# Designing a minibinder for a phage zinc finger protein

The target is a DNA-binding phage zinc finger domain-containing protein, possibly just one domain of it. Its site is mostly helical, with small nonpolar residues flanked by charged ones and a short loop. All structures and outcomes here are computed predictions; none comes from an experiment.

Target sequence: MNRDEVVDVLSVVAAATRRTVGHADVEVWQGVIGDLPKDLALQAIRDHLRHKPGVWLEPGHVYEGARAIRRDQLARETAEEREARQAALDAKAAEDRIEAITAGAFVPKFTRPDPQKARELSVRCPYCRAGVGKRCFNHATGRERGSVHPARLEVLGG

Starting binder, 64 residues: SDEDEFAAAQQALTEALSQPFYEALRRGPDNVSDDEFDRAWERFLANIEPPIRFLRKYLLGEDQ

Predicted structure:
Amino acid sequence: MNRDEVVDVLSVVAAATRRTVGHADVEVWQGVIGDLPKDLALQAIRDHLRHKPGVWLEPGHVYEGARAIRRDQLARETAEEREARQAALDAKAAEDRIEAITAGAFVPKFTRPDPQKARELSVRCPYCRAGVGKRCFNHATGRERGSVHPARLEVLGG
Amino acid sequence: SDEDEFAAAQQALTEALSQPFYEALRRGPDNVSDDEFDRAWERFLANIEPPIRFLRKYLLGEDQ
């Protein structure tokens, strides 16, 4: 907290506990709770006033109460926040991968060839004379074959 | 001084606006639900903001 935020917290304490505060109180409270977030300090004050009636609220109670709240938040976050943090990291990694693809080269999904099919089509078929990159043709049916002729595979060898 | 009188008036106003919250505190944790206490706390924070503005200025040393 900055000094303005410490003064805001101390003003709430003064009103809530009906005490008079001055510049010396600002220095003491800054020294004890100055490292706490304002919202966490206010929640610690609320919790103390609710659960510890009759215990005079001191800066140390706010410090320890805020630490307990933070500890409980971290404990509850063990699974859920790790999952959300991991999902955010995974989403960022996916975003970076998409950004790299967009910046480098666009390759449509449906145009990426099957590597095995590409190898089979890398030579001319000696039986049906289908050219490089063309499917073998069945002259009896007039249709392209789903598989290459055995003669084409023999040219590729093993 | 005028500042002392004004501070006393602001404290009295703050205390008057805070009576529902003080009532929740007096009843104790077993007699006030968490929701009722949260509403009293939130209303308390909203009600005291204007009255404590001068206390903040005094504590910051912006207006003596």

Each round mutates the binder and compares the result with the baseline, the best design so far.

## Round 1

Arginine goes in place of Phe44, which rests on the target's Ala15 and Ala16, and aspartate in place of Ile52, which touches the target's Ser11. Predicted binding is much weaker, and the starting design stays. The variant has no reliable docked position, so one can only infer that charge is unwelcome at one or both spots.

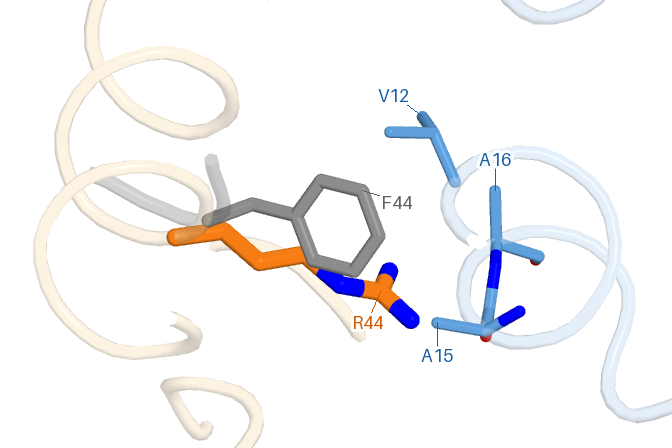
Arginine in place of Phe44, overlaid on the baseline pose near target Val12, Ala15 and Ala16, with the old side chain gray, the new one orange and target residues blue. Each close-up shows one of several predicted models, with close polar atoms joined by dashes; a bond that most other predictions lack is treated as absent in the text.

## Round 2

Glutamate in place of Asp34 alters a salt-bridge partner of the target's Arg50. Alongside come threonine in place of Ile52, against target Ser11, and leucine in place of Tyr58, whose backbone hydrogen-bonds to target His23.

Predicted affinity is higher, and all three join the baseline. Glu34 keeps the bridge and also lies against Arg50, while Thr52 hydrogen-bonds to Ser11 and reaches target Asp8. Leu58 only grazes His23, so the other two look the likelier contributors.

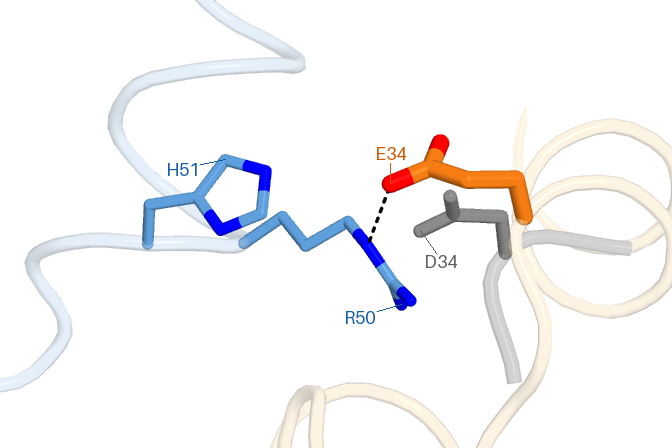
Glutamate in place of Asp34, with target Arg50 and His51.

## Round 3

Leucine in place of Phe6 and asparagine in place of Gln10 change two residues with no lasting hold on the target. The result is a better predicted binder and becomes the baseline.

Asn10 sits against the target's Thr20 and hydrogen-bonds to the backbone of its Val21, while Leu6 hardly reaches that loop. The shorter amide may suit the gap, though the binder's Leu13 also gains contact with target Ser11 and Ala15.

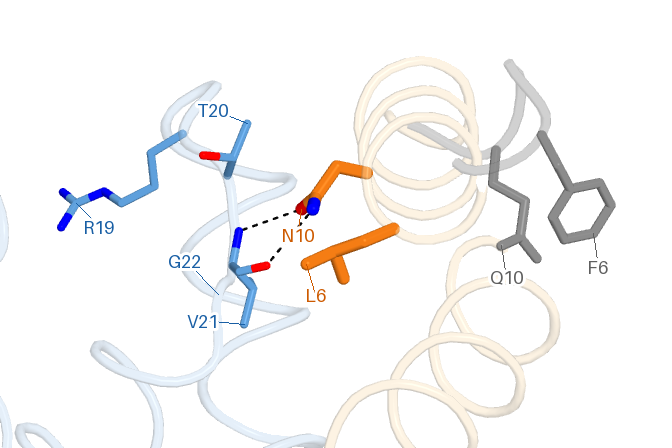
Asparagine in place of Gln10 and leucine in place of Phe6 near target Arg19 to Gly22, with the old binder overlaid on the new pose.

## Round 4

This round puts glutamine in place of Glu5, leucine in place of the binder's Ala16, and phenylalanine in place of Tyr22. Only the tyrosine touches the target, faintly, at Arg18.

Predicted affinity is far lower, and the set is dropped. Phe22 settles on the target's Ala15 and Ala16, Leu16 brushes Ala15, and Gln5 stays clear. The binder's Pro29 leaves target Arg50, but the contacts hardly explain so large a loss.

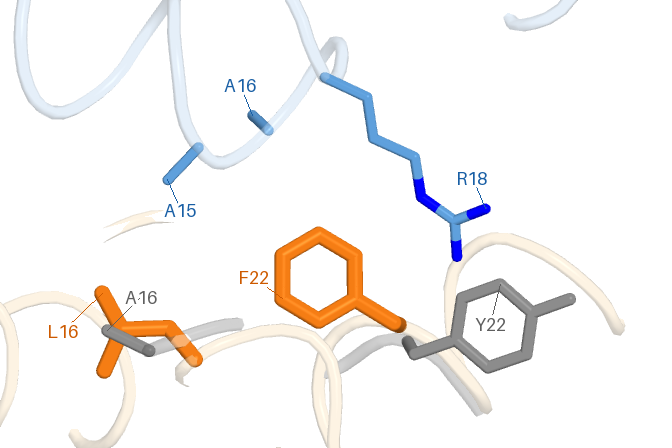
Phenylalanine in place of Tyr22 and leucine in place of binder Ala16, with target Ala15, Ala16 and Arg18.

## Round 5

Proline goes in place of Leu17, phenylalanine in place of Tyr22, and lysine in place of Thr52. The leucine skims the target's Ala15 and Arg18, the tyrosine skims Arg18, and the threonine lies on its Asp8 and Ser11.

This design is expected to be a stronger binder, and all three carry forward. Pro17 rests on Ala15, and Phe22 covers target Ala16 and Arg18, plausibly a snugger nonpolar fit. Lys52 keeps both contacts, with acidic Asp8 perhaps offsetting the nearby positive charge of target Lys38. Phe22 also featured in round 4, so its effect cannot be read from either result alone.

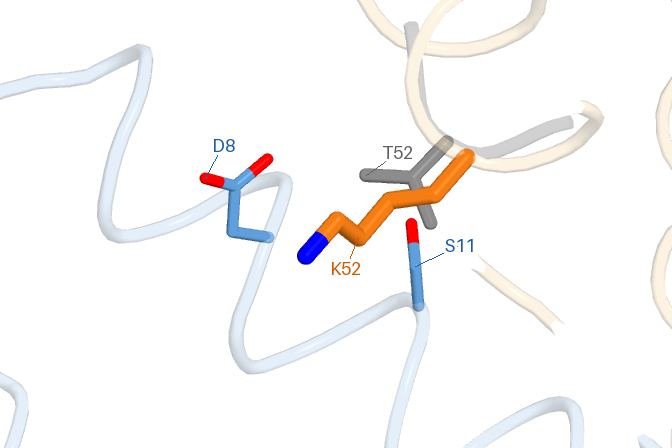
Lysine in place of Thr52, with target Asp8 and Ser11.

## Round 6

Next come lysine in place of Phe37, which lies against the target's Arg46 and Arg50, and asparagine in place of Lys52, on its Asp8 and Ser11. Predicted binding is much weaker, so neither is kept.

Asn52 hydrogen-bonds to both its neighbors, but Lys37 scarcely meets Arg50. Trading a flat ring for a positive charge beside two arginines is a likely cost.

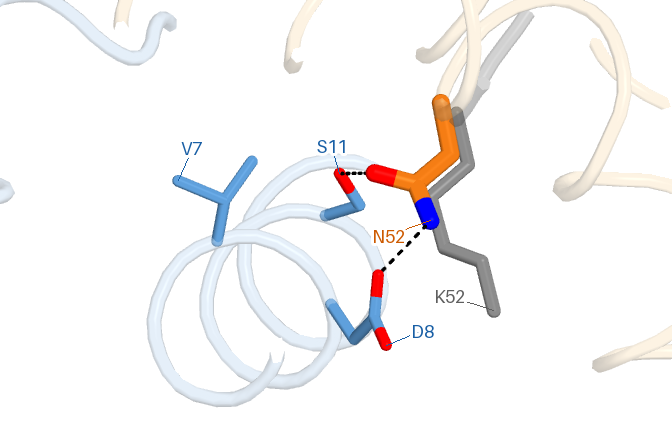
Asparagine in place of Lys52, with target Val7, Asp8 and Ser11.

## Round 7

The mutations are aspartate in place of Glu34, now bridging the target's Arg46 and Arg50; leucine in place of Phe44, over its Val12, Ala15 and Ala16; and asparagine in place of Asp63, off the interface.

Predicted affinity is lower, and the baseline holds. Asp34 retains both bridges and Asn63 touches nothing, while Leu44 only just reaches Val12 and Ala15. Such small target side chains probably need a broad ring to cover them.

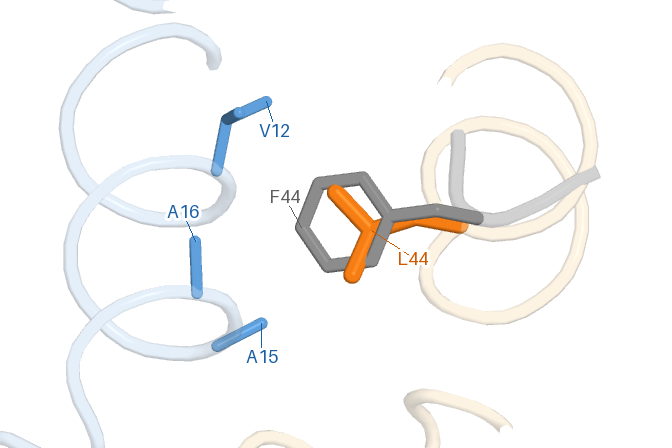
Leucine in place of Phe44, with target Val12, Ala15 and Ala16.

## Round 8

Proline in place of Leu45 alters a contact with the target's Val12, and alanine in place of Leu59 one with its Gly22 and His23. The variant is a far poorer predicted binder and is discarded.

No dependable pose emerges. Proline lacks the backbone NH that a helix needs, and alanine has little reach, so either could be responsible.

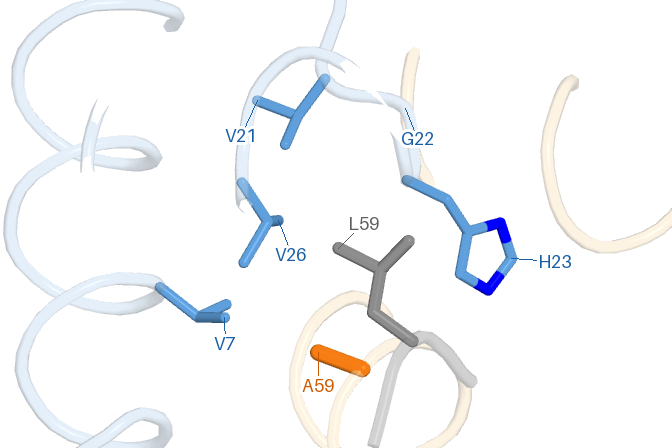
Alanine in place of Leu59, overlaid on the baseline pose near target Val7, Val21, Gly22, His23 and Val26.

## Round 9

Here aspartate goes in place of Phe37, against the target's Arg46 and Arg50, and histidine in place of Leu60, against its Arg3, Asp4 and Val7. Predicted binding is weaker, leaving the baseline unchanged.

Asp37 bridges both arginines, but the binder's Glu34 loses those same bridges and its Val32 loses a backbone hydrogen bond to Arg50. His60 hydrogen-bonds to Arg3 and Asp4 while leaving Val7. The new acid seems merely to take over existing pairings.

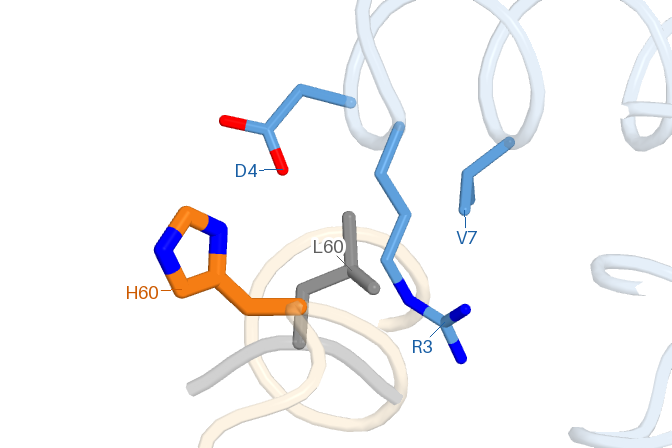
Histidine in place of Leu60, with target Arg3, Asp4 and Val7.

## Round 10

This variant has tryptophan in place of Ser33, at the fringe of the target's Arg50; tyrosine in place of Trp41, which spans its Val12, Arg46 and Leu49; and threonine in place of Leu59, on its Gly22 and His23.

It is expected to be a much weaker binder and is set aside. Trp33 stays marginal, Tyr41 keeps only Arg46, and Thr59 shifts to target Arg3 and Asp4. Lost nonpolar coverage at 41 and 59 is the likely problem.

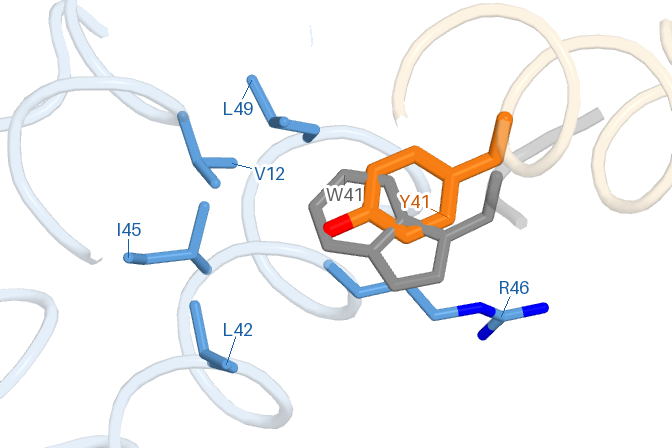
Tyrosine in place of Trp41, with target Val12, Leu42, Ile45, Arg46 and Leu49.

## Round 11

Asparagine goes in place of Pro29, on the target's Arg50 and His51, and glutamate in place of Phe37, on its Arg46 and Arg50. Tyrosine in place of Arg56 changes a residue that lies along target Asp4 and Val7 and salt-bridges to Asp8.

Predicted affinity is much lower, and nothing carries forward. Asn29 hardly touches Arg50, Glu37 bridges to it but leaves Arg46, and Tyr56 offers Asp8 a neutral hydrogen bond. The binder's Lys52 picks up an Asp8 bridge, apparently too little compensation.

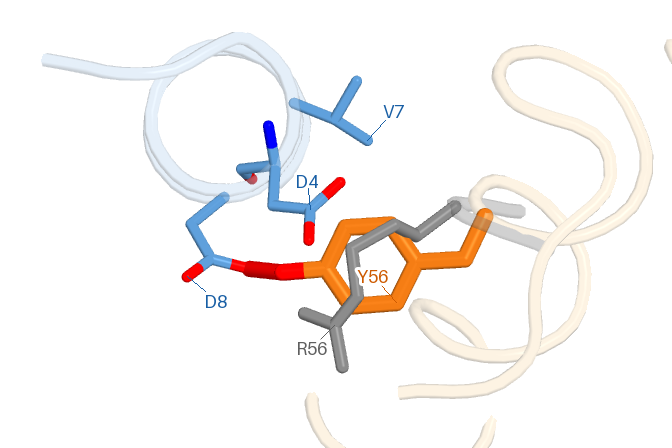
Tyrosine in place of Arg56, with target Asp4, Val7 and Asp8.

## Round 12

Tyrosine goes in place of both Asn10, which holds the target's Thr20 and Val21, and Phe37, on its Arg46 and Arg50. Arginine in place of Leu60 changes the contact with its Arg3, Asp4 and Val7.

A far poorer predicted binder results, so the baseline stays. Tyr37 keeps both arginines, but Tyr10 loses the Val21 hydrogen bond, and Arg60 bridges to Asp4 while leaving Val7. Binder residues 13, 17 and 21 also lose contacts, suggesting that the bulkier residue at 10 may unsettle that side.

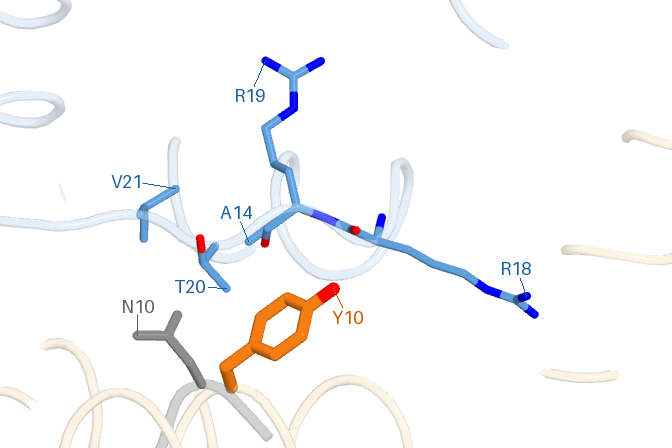
Tyrosine in place of Asn10, with target Ala14 and Arg18 to Val21.

## Round 13

Glutamate goes in place of both the binder's Asp4 and Pro17, and alanine in place of Phe54. Of these, only the proline touches the target, at Ala15.

Predicted binding is weaker, and the mutations are dropped. None of the new residues makes steady contact. Losing the proline's fit may matter, as may any support Phe54 gives the binder's fold.

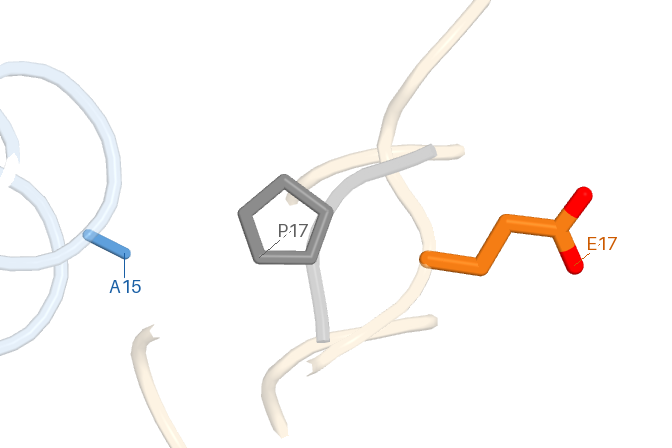
Glutamate in place of Pro17, with target Ala15.

## Round 14

The changes are methionine in place of Pro17, on the target's Ala15; valine in place of Phe21, on its Ala16; and aspartate in place of Val32, whose backbone hydrogen-bonds to its Arg50.

Predicted affinity is far lower, and the baseline stands. Met17 moves to Ala16, while Val21 and Asp32 of the binder lose touch, and its Pro29 leaves target Arg50 and His51. The whole stretch appears less well seated.

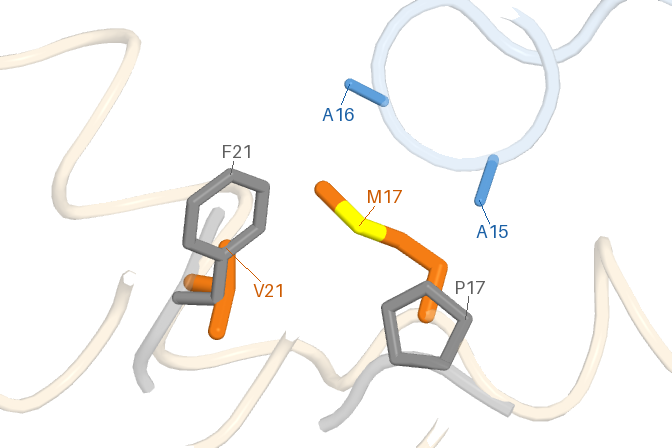
Methionine in place of Pro17 and valine in place of Phe21, with target Ala15 and Ala16.

## Round 15

This round tries tyrosine in place of Phe22, on the target's Ala16 and Arg18; valine in place of Leu45, on its Val12; and aspartate in place of Arg56, the partner of its Asp8.

The design is expected to be a weaker binder and is not kept. Tyr22 swaps Ala16 for a hydrogen bond to target Ala15's backbone, and Val45 falls short of Val12. Asp56 hydrogen-bonds to target Ser11 but sits near Asp8, where like charges probably repel.

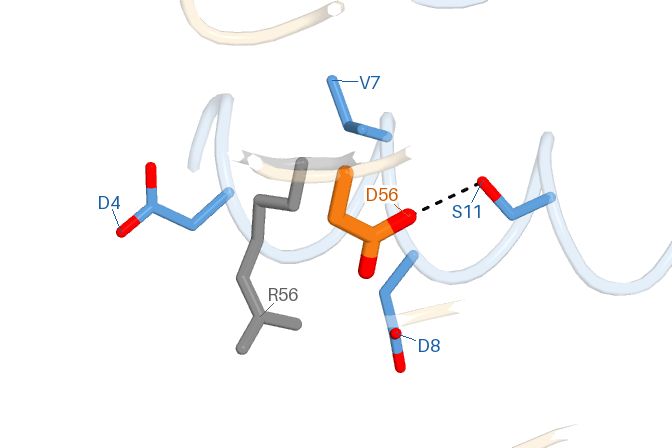
Aspartate in place of Arg56, with target Asp4, Val7, Asp8 and Ser11.

## Round 16

Tyrosine goes in place of Leu13, on the target's Ser11 and Ala15; asparagine in place of Lys52, on its Asp8 and Ser11; and serine in place of Leu59, on its Gly22 and His23.

Predicted binding is far weaker, and all three are discarded. Tyr13 keeps only Ser11, Asn52 loses contact, and Ser59 turns to target Arg3, Asp4 and Val7. As in round 10, a small polar residue at 59 seems unable to fill leucine's role.

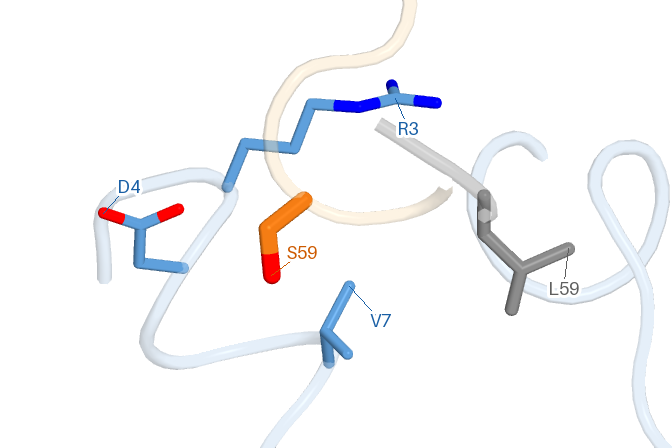
Serine in place of Leu59 near target Arg3, Asp4 and Val7, with the old binder overlaid on the new pose.

## Round 17

Glutamine goes in place of both Leu25, on the target's Leu49, and Leu55, on its Val21. With them comes isoleucine in place of Phe44, over its Val12, Ala15 and Ala16.

This is a much poorer predicted binder, so the baseline remains. The glutamines hydrogen-bond to Leu49's backbone and target Ser11, while Ile44 covers only Ala16. Those bonds probably cannot repay the lost hydrophobic contact.

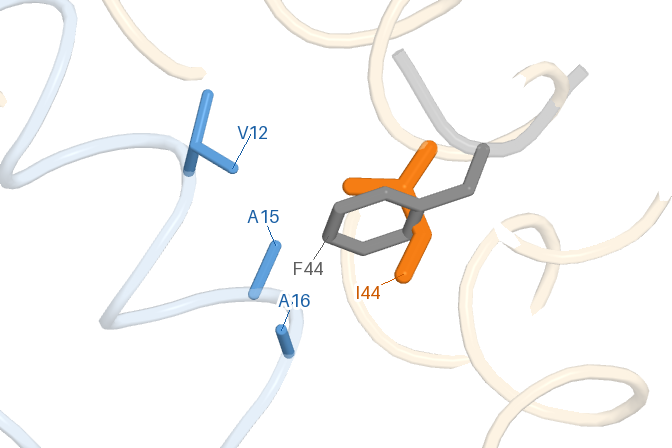
Isoleucine in place of Phe44, with target Val12, Ala15 and Ala16.

## Round 18

The mutations are aspartate in place of Asn10, at the target's Thr20 and Val21; glutamine in place of Arg56, bridging its Asp8; and methionine in place of Leu60, on its Arg3, Asp4 and Val7.

Predicted affinity is much lower, and the set is dropped. Asp10 lets go of the loop, perhaps because its side chain cannot donate a hydrogen bond. Gln56 makes only a neutral bond to Asp8, and Met60 just brushes Asp4.

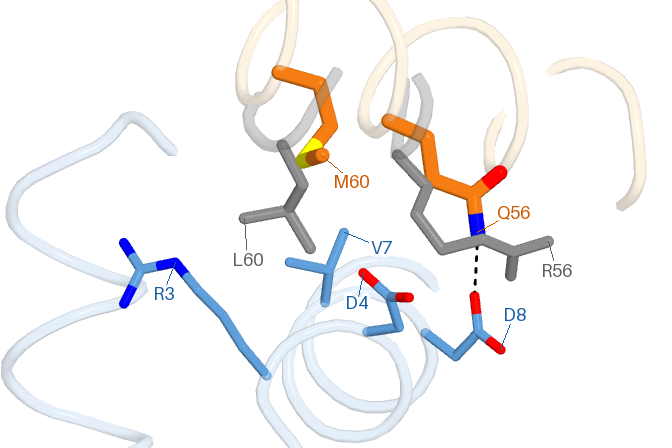
Glutamine in place of Arg56 and methionine in place of Leu60, with target Arg3, Asp4, Val7 and Asp8.

## What this target wants

The best design comes from round 5 and is a far better predicted binder than the start, with a confidently modelled interface. It carries Leu6, Asn10, Pro17, Phe22, Glu34, Lys52 and Leu58.

Final sequence: SDEDELAAANQALTEAPSQPFFEALRRGPDNVSEDEFDRAWERFLANIEPPKRFLRKLLLGEDQ

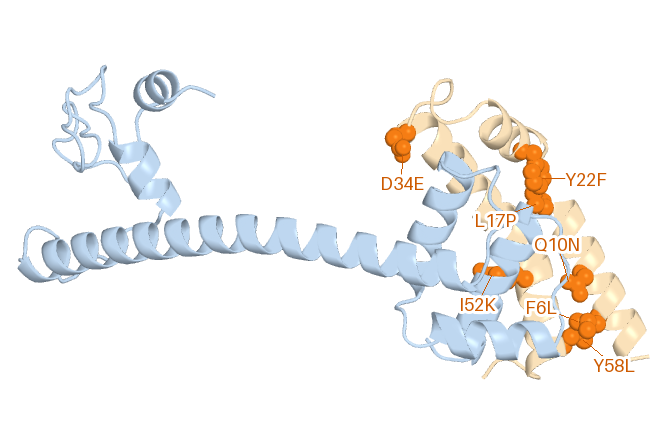
The final complex, with the target pale blue, the binder pale orange and side chains that differ from the start as orange spheres.

Mutations always came in groups, so individual preferences are inferences. The predictions favor broad nonpolar cover for the target's Val12, Ala15, Ala16 and Leu49. The binder's Trp41 and Phe44 are central, supported by Leu13, Pro17, Phe21, Phe22, Leu25, Leu45 and Ile48.

At the edges, they favor matched charges beside hydrophobic side chains. The binder's Glu34 and Asp38 pair with the target's Arg46 and Arg50 region, where Phe37 lies against both arginines. Binder Arg56 bridges target Asp8, with Lys52 alongside and leucines at 55, 59 and 60 covering nearby surface. A short amide at binder position 10 suits the target's Val21 backbone.

The predictions disfavor smaller side chains at 41, 44 and 59, charge at 37, an acid at 56 and proline within the long contact helix. Above all, they warn against giving up a well-fitted nonpolar contact for an extra hydrogen bond or salt bridge.